# Mutating a minibinder against an Actinomycetes nitroreductase

Target, a nitroreductase from Actinomycetes: MTSIGARALRTRWFVRSPIPLFRAGLGFLFGGRLLLLQHTGRKSGEPRYVALETVERPDLNRVIIASGFGRSSQWFRNLQADPRCRVWIGFDRDRPATARVLTPQESVAVLDRYRREHPKAYAELAGVIEESTGLPIDQIPYLELTLDR

Starting binder: EEFDLSGLTSNDLETLIAISMNFYNRMMEAAGGNLTPEQREMADFTKRLRRAGVRRYRKVNGEDDSEDEEDD

In silico complex, binder last:
Amino acid sequence: MTSIGARALRTRWFVRSPIPLFRAGLGFLFGGRLLLLQHTGRKSGEPRYVALETVERPDLNRVIIASGFGRSSQWFRNLQADPRCRVWIGFDRDRPATARVLTPQESVAVLDRYRREHPKAYAELAGVIEESTGLPIDQIPYLELTLDR
Amino acid sequence: EEFDLSGLTSNDLETLIAISMNFYNRMMEAAGGNLTPEQREMADFTKRLRRAGVRRYRKVNGEDDSEDEEDD
């Protein structure tokens, strides 16, 4: 890895470059397991963007995500203040959606399926959660995004 | 440090971490555990990037608890 490549990773435009790809409908390049979420700043009212890995896609109109950095995450706090959001995933562009925090029972079921279906991804997520929060993977919030039509 | 992430917001860092995890997970699933040496180096690079992102996120979030700039 060259120092030029490492320096390029520090620019905000480089990190934010996937946003135009999602907005152009090219989200499928990330294999359908990465989405772009537009959420409303709870104080500013401004649109904010974050890319998140999906845990499960139960059907074309529902996707499950995790707040991997816990309840202090800015996008999670914003969705609690206003659950209306917009989603880009796969070939879907700018789909209106509503966020709902899963119950503990629902979260356990999702995690059981995730661990069986994607054991390496599960381990990677659990490691990130432990490093960032010190919590086990079953003690962070999980959310269902329900996409309009 | 291998990576300098000092200009990134918490949303930027979550995005970086998510992309890094997505790329790593897709590579591992597609390869079925049989990575070439070049793929292994890329996977290792991606994991280092993710870890750097998490370390920086913890620093920024500790500071951001008293300041709500971009994300309110």
């Amino acid at each position: 890895m060259t120092s030029i490549g490492a320096r390029a990773l520090r620019t905000r435009w480089f990190v934010r470059s996937p946003i135009p790809l999602f907005r152009a409908g090219l989200g499928f390049l990330f294999g359908g397991r990465l989405l772009l979420l537009q959420h409303t700043g709870r104080k500013s009212g401004e649109p904010r963007y974050v890319a998140l890995e999906t845990v499960e896609r139960p059907d074309l109109n529902r996707v499950i995500i995790a707040s991997g950095f816990g309840r202090s995450s800015q996008w999670f706090r914003n969705l609690q203040a206003d659950p209306r959001c917009r989603v880009w995933i796969g070939f879907d562009r700018d789909r209106p959606a509503t966020a709902r925090v899963l119950t503990p029972q629902e979260s356990v079921a999702v995690l059981d399926r995730y661990r069986r279906e994607h054991p390496k991804a599960y381990a990677e997520l659990a490691g990130v959660i432990e490093e960032s929060t010190g919590l086990p993977i079953d003690q962070i919030p999980y959310l269902e995004l329900t996409l309009d039509r | 440090e291998e990576f300098d992430l000092s200009g990134l917001t918490s949303n930027d860092l979550e995005t970086l971490i998510a992309i890094s995890m997505n790329f790593y997970n897709r590579m591992m699933e597609a390869a079925g555990g049989n990575l070439t040496p070049e793929q292994r180096e890329m996977a290792d690079f991606t994991k280092r990037l993710r870890r750097a992102g998490v370390r920086r996120y913890r620093k920024v979030n500790g500071e951001d608890d008293s300041e709500d700039e971009e994300d309110d």

All structures and binding outcomes here are computed predictions, not measurements.

## K47R/Y57K/E69G/E70D

Is K47R/Y57K/E69G/E70D deleterious to binding?

Result: Yes, severely so in the prediction, and the starting binder remains the current lead.

The candidate has no reliable pose. In the lead, binder Tyr57 on helix 2 rests against target Phe69, and binder Glu70 hydrogen-bonds through its backbone to target Arg48. Lysine removes an aromatic partner for Phe69, one possible cause.

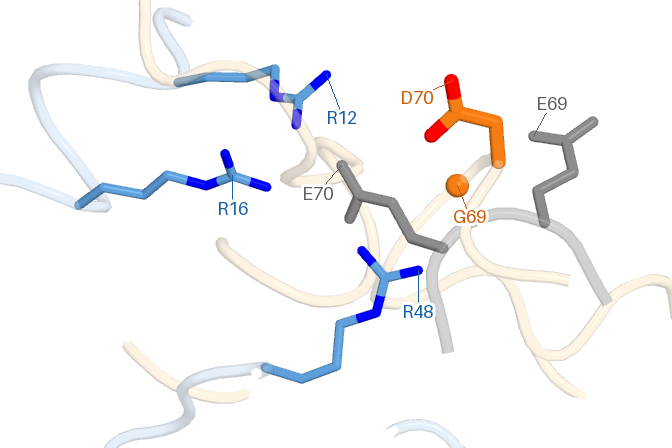
E70D and E69G overlaid on the earlier pose near target Arg12, Arg16 and Arg48, with old side chains gray, new ones orange and target residues blue. Here and below, any dashes link polar atoms that lie close in one sampled model; the text goes by what most predictions agree on, which may be fewer bonds.

## D4A/L5I/F45Q/Y57K

With D4A/L5I/F45Q/Y57K, is binding tightened or loosened?

Result: Greatly loosened, by the look of the model.

Again the pose is uncertain. Of these binder residues, only Tyr57 has a steady target contact, which casts suspicion on Y57K, though losing Phe45 could disturb the binder's fold.

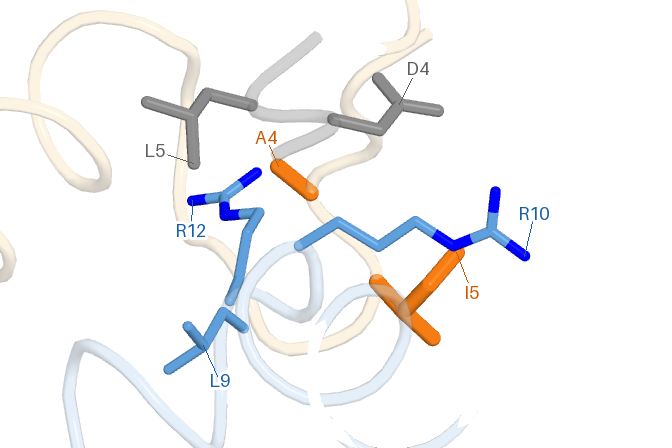
L5I and D4A overlaid on the earlier pose near target Leu9, Arg10 and Arg12.

## T9Q/N11Q/D72Y

What's the likely effect of T9Q/N11Q/D72Y?

Result: Likely a loss in binding.

On helix 1, the longer binder Gln11 trades packing on target Val50 for a hydrogen bond to His39 and contact with Gln74. However, the binder's acidic tail loses its contacts with target Lys43, and binder Asn25 its hydrogen bond to target Glu53.

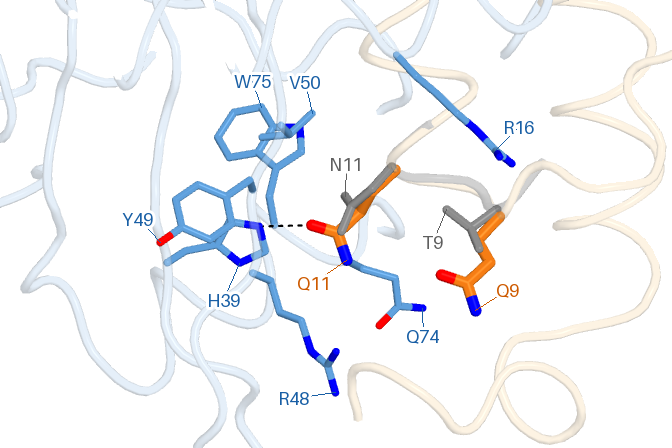
N11Q and T9Q, with target residues including His39, Val50 and Gln74.

## F3V/M21K/E70Q/D72R

Is complex formation favoured or disfavoured by F3V/M21K/E70Q/D72R?

Result: Disfavoured, the model predicts.

Binder Met21, on helix 1, lies against target Glu124, Leu125 and Val128. Lysine forms a salt bridge with target Glu53 but leaves the leucine and valine, perhaps a poor exchange. The binder's tail also loses negative charge beside basic target residues.

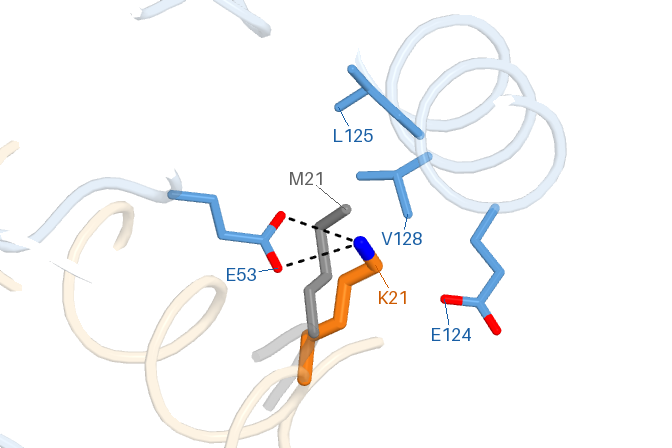
M21K with target Glu53, Glu124, Leu125 and Val128.

## I17H/R50Y/E70W

Were the binder to carry I17H/R50Y/E70W, how would it fare?

Result: Likely worse than the current lead.

Binder Arg50, on helix 2, pairs with target Glu124 and Glu131; uncharged tyrosine still hydrogen-bonds to Glu124 but forms neither salt bridge. Binder His17 keeps contact with target Phe69, while binder Trp70 leaves target Arg48 for Arg16, Ile19 and Tyr49. The binder's Asn25 bond to target Glu53 also disappears.

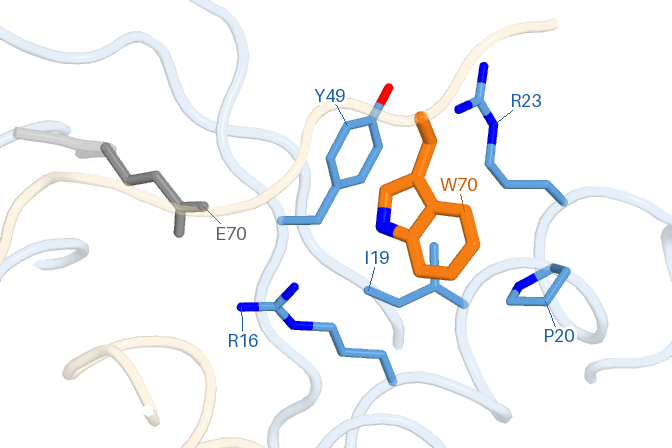
E70W near target Arg16, Ile19 and Tyr49, with the old binder overlaid on the new pose.

## D12Y/N25Y/G33D/R58N

Is D12Y/N25Y/G33D/R58N deleterious to binding?

Result: No, it is predicted to be about neutral, and the lead is unchanged.

Binder Tyr12 gives up salt bridges to target Arg12 and Arg16 but settles against Val15 and Ile19. Binder Tyr25 preserves the hydrogen bond to target Glu53 and spreads onto Arg33 and Lys120, while binder Asn58 bonds to the target's Glu131 backbone. Gains and losses may cancel.

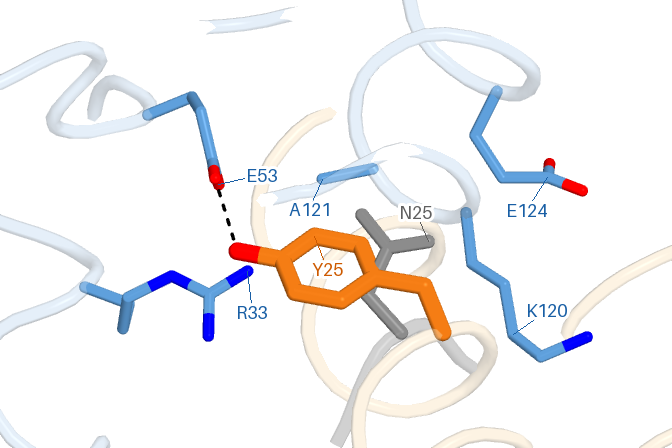
N25Y with target Arg33, Glu53, Lys120, Ala121 and Glu124.

## G7W/M28E/V54H/Y57S

With G7W/M28E/V54H/Y57S, is binding tightened or loosened?

Result: Much loosened, according to the prediction.

Binder His54 and Ser57 still touch target Phe69, but both are more polar than before. Binder Trp7 adds packing and Glu28 pairs with target Lys120, yet the pose shifts, and binder Met21 leaves target Glu124, Leu125 and Val128. That lost packing may outweigh the additions.

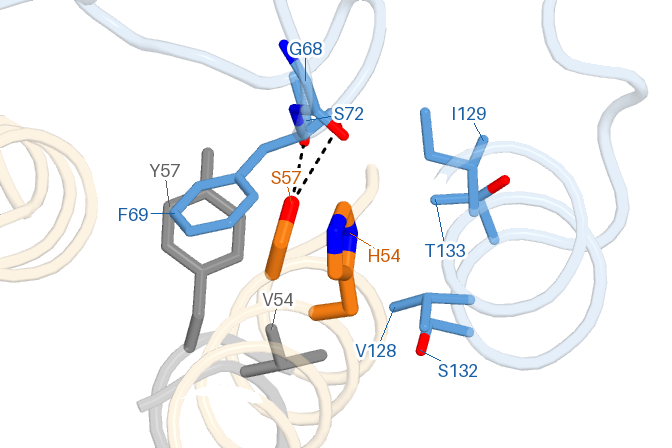
V54H and Y57S, with target residues including Phe69, Val128 and Ser132.

## E14D/M28A/Y57N/D71N

What's the likely effect of E14D/M28A/Y57N/D71N?

Result: Likely a large loss in binding.

No dependable pose emerges. In the lead, binder Glu14 on helix 1 lies against target Phe69 and hydrogen-bonds to Ser73 and Trp75. Aspartate may be too short for this, and Y57N removes the neighbouring ring. Binder Met28 and Asp71 only graze the target.

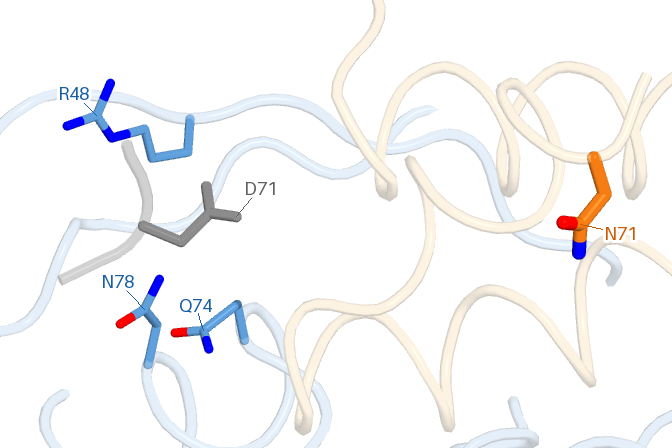
D71N overlaid on the earlier pose near target Arg48, Gln74 and Asn78.

## N11H/A18Y/V54F/D72T

Is complex formation favoured or disfavoured by N11H/A18Y/V54F/D72T?

Result: Strongly disfavoured in the model.

Binder His11 hydrogen-bonds to target His39, and the rings at binder positions 18 and 54 both touch target Phe69. Meanwhile, binder Asn22 and Asn25 lose their bonds to target Glu53. Replacing small side chains with bulky ones may keep helix 1 from seating properly.

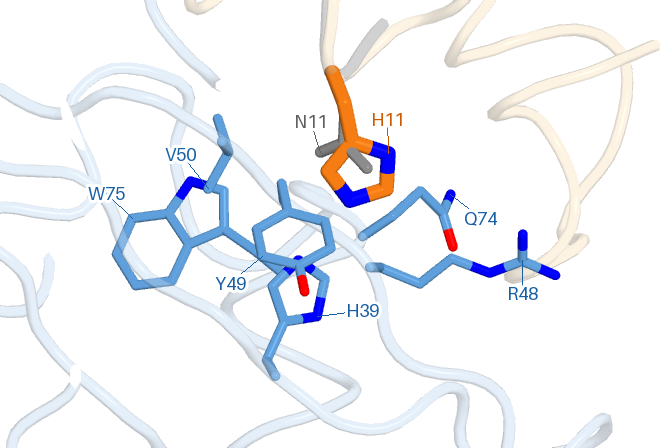
N11H, with target residues including His39, Tyr49 and Val50.

## E14Q/R26K/Y57F

Were the binder to carry E14Q/R26K/Y57F, how would it fare?

Result: Likely far worse than the current lead.

These mutations look conservative, yet the model finds no convincing pose. Binder Glu14 loses its charge and Tyr57 its hydroxyl, both beside target Phe69. Lysine also shortens binder Arg26, which contacts target Leu29 and Phe30. Their effects cannot be separated.

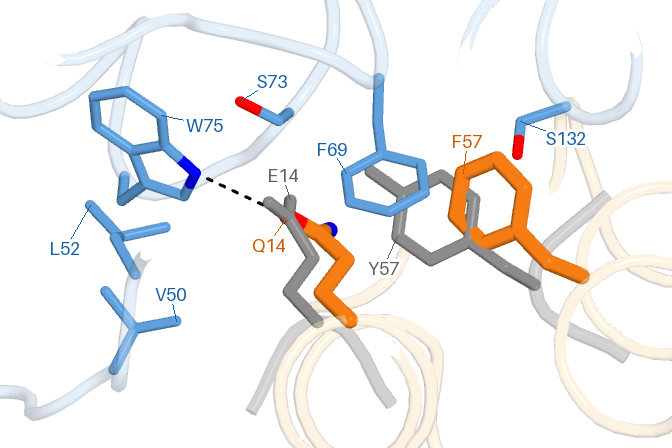
E14Q and Y57F, with target residues including Phe69, Ser73 and Trp75.

## T9A/S10D/E29R

Is T9A/S10D/E29R deleterious to binding?

Result: Yes, it is predicted to be deleterious.

Binder Glu29, on helix 1, forms a salt bridge with target Arg33 and a hydrogen bond with His118. Arginine keeps neither, plausibly because like charges repel. Binder Asp10 gains packing on target Gln74, but binder Asn25 loses target Glu53.

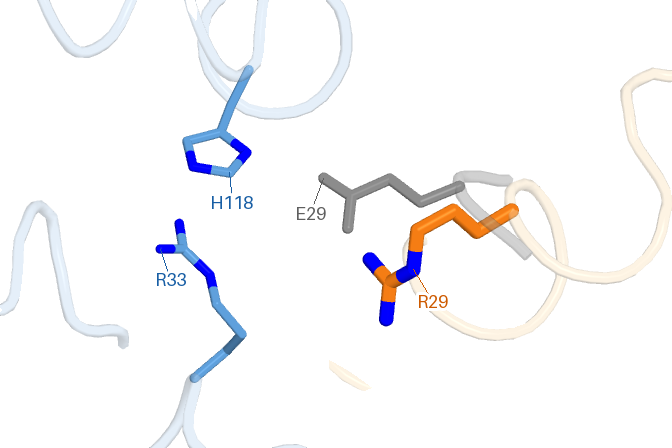
E29R with target Arg33 and His118.

## N11D/D12E/R58K

With N11D/D12E/R58K, is binding tightened or loosened?

Result: Tightened, by the look of the model. This candidate becomes the current lead.

Binder Asp11 keeps target Val50, adds Tyr49 and hydrogen-bonds to His39. Glutamine and histidine also reached His39 in weaker candidates, so aspartate's compactness or charge may matter. Binder Glu12 retains the salt bridge to target Arg16 but not Arg12. Binder Lys58 stays on target Ser132 and adds a bond to the Glu131 backbone. No single mutation can take the credit.

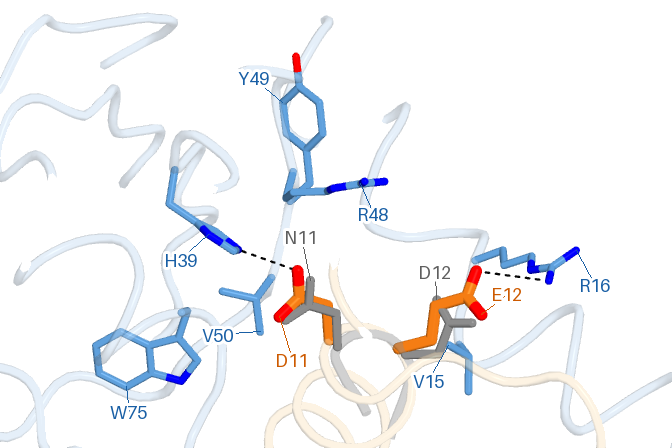
N11D and D12E, with target residues including Arg16, His39, Tyr49 and Val50.

## E1S/S6K/A18S/N61F

What's the likely effect of E1S/S6K/A18S/N61F?

Result: Likely a gain in binding, and these mutations join the current lead.

Binder Ser18 keeps alanine's packing on target Leu52 and adds a hydrogen bond to the Ala51 backbone. A small hydroxyl may suit a spot where tyrosine seemed too bulky. Binder Ser1 gains a backbone bond to target Arg7, while Phe61 gives up a bond to target Ser72. Binder Lys6 makes no lasting contact.

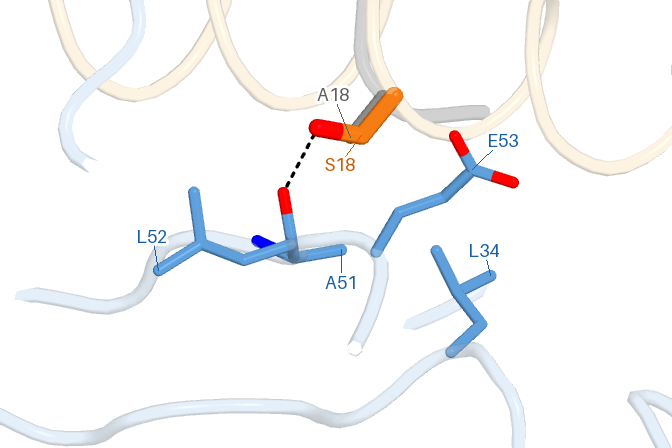
A18S with target Leu34, Ala51, Leu52 and Glu53.

## E14R/Y24W/N25H/D68R

Is complex formation favoured or disfavoured by E14R/Y24W/N25H/D68R?

Result: Disfavoured, going by the prediction.

Binder Arg14 lies against target Val50, Leu52 and Phe69 but lacks glutamate's hydrogen bonds to Ser73 and Trp75, a plausible cost. Binder Trp24 and His25 preserve their predecessors' contacts, although Met21 loses target Glu124.

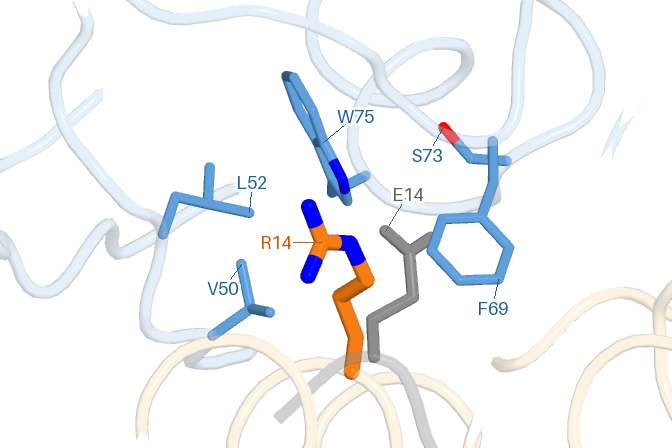
E14R with target Val50, Leu52, Phe69, Ser73 and Trp75.

## I17V/I19L/N22T

Were the binder to carry I17V/I19L/N22T, how would it fare?

Result: Likely on par with the current lead, which stays in place.

On helix 1, binder Val17 keeps target Phe69 and adds Val128, while binder Leu19 extends from target Pro18 to Phe30 and Leu34. Binder Thr22 loses asparagine's contacts with target Glu53, and binder Arg50 its salt bridge to target Glu131. Extra hydrophobic packing may offset these losses.

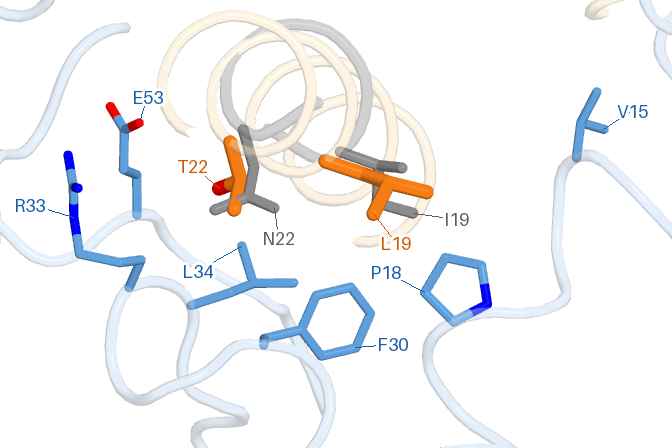
N22T and I19L, with target residues including Pro18, Phe30, Leu34 and Glu53.

## E14M/K58S/E67Q/D68H

Is E14M/K58S/E67Q/D68H deleterious to binding?

Result: Yes, the model finds it deleterious.

Like arginine, binder Met14 packs without bonding to target Ser73 and Trp75. Neutral Gln67 in the binder's tail abandons glutamate's salt bridge to target Arg48 and its backbone contacts at Lys43 and Ser44. Binder Ser58 shifts its bond to the target's Ser132 backbone, and binder Asn25 loses target Glu53.

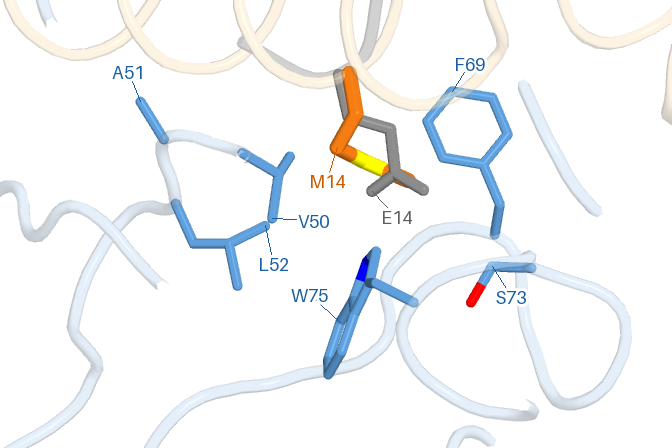
E14M, with target residues including Phe69, Ser73 and Trp75.

## The final design

The best design in these predictions combines N11D/D12E/R58K with E1S/S6K/A18S/N61F, and its modelled interface is confident.

Final binder: SEFDLKGLTSDELETLISISMNFYNRMMEAAGGNLTPEQREMADFTKRLRRAGVRRYKKVFGEDDSEDEEDD

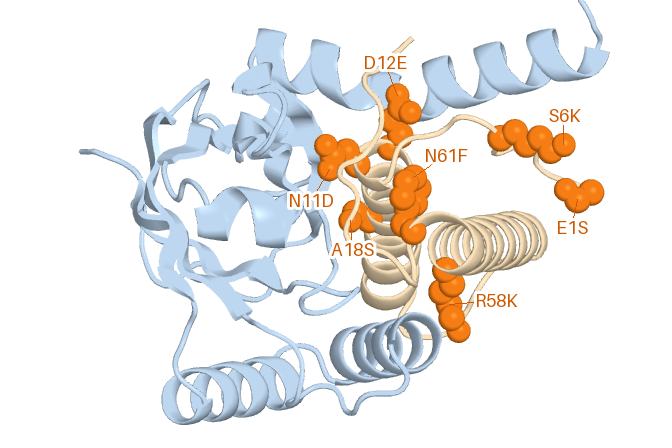
The final complex, with the target pale blue, the binder pale orange and side chains that differ from the start as orange spheres.

## What this target wants

Because mutations always come in groups, each preference is an inference. Along binder helix 1, the predictions favour aspartate at 11 for target His39, glutamate at 14 for Ser73 and Trp75, and a small residue at 18, preferably serine, for the Ala51 backbone. They also favour methionine at 21 for target Leu125 and Val128, a hydrogen-bonding side chain at 25 for Glu53, and glutamate at 29 for Arg33 and His118.

Around target Phe69, the models favour compact hydrophobic residues at binder positions 17 and 54, with tyrosine at 57. Every candidate replacing that tyrosine is predicted to be far worse. Basic residues at binder positions 50 and 51 complement target Glu124 and Glu131, lysine at 58 reaches the Glu131 backbone, and an acidic tail suits target Lys43 and Arg48.

The predictions argue against replacing binder Glu14 or Tyr57, putting bulky rings at 18 and 54, placing positive charge at 21 or 29, and neutralising the tail. New contacts often fail to improve predicted binding when established ones are lost.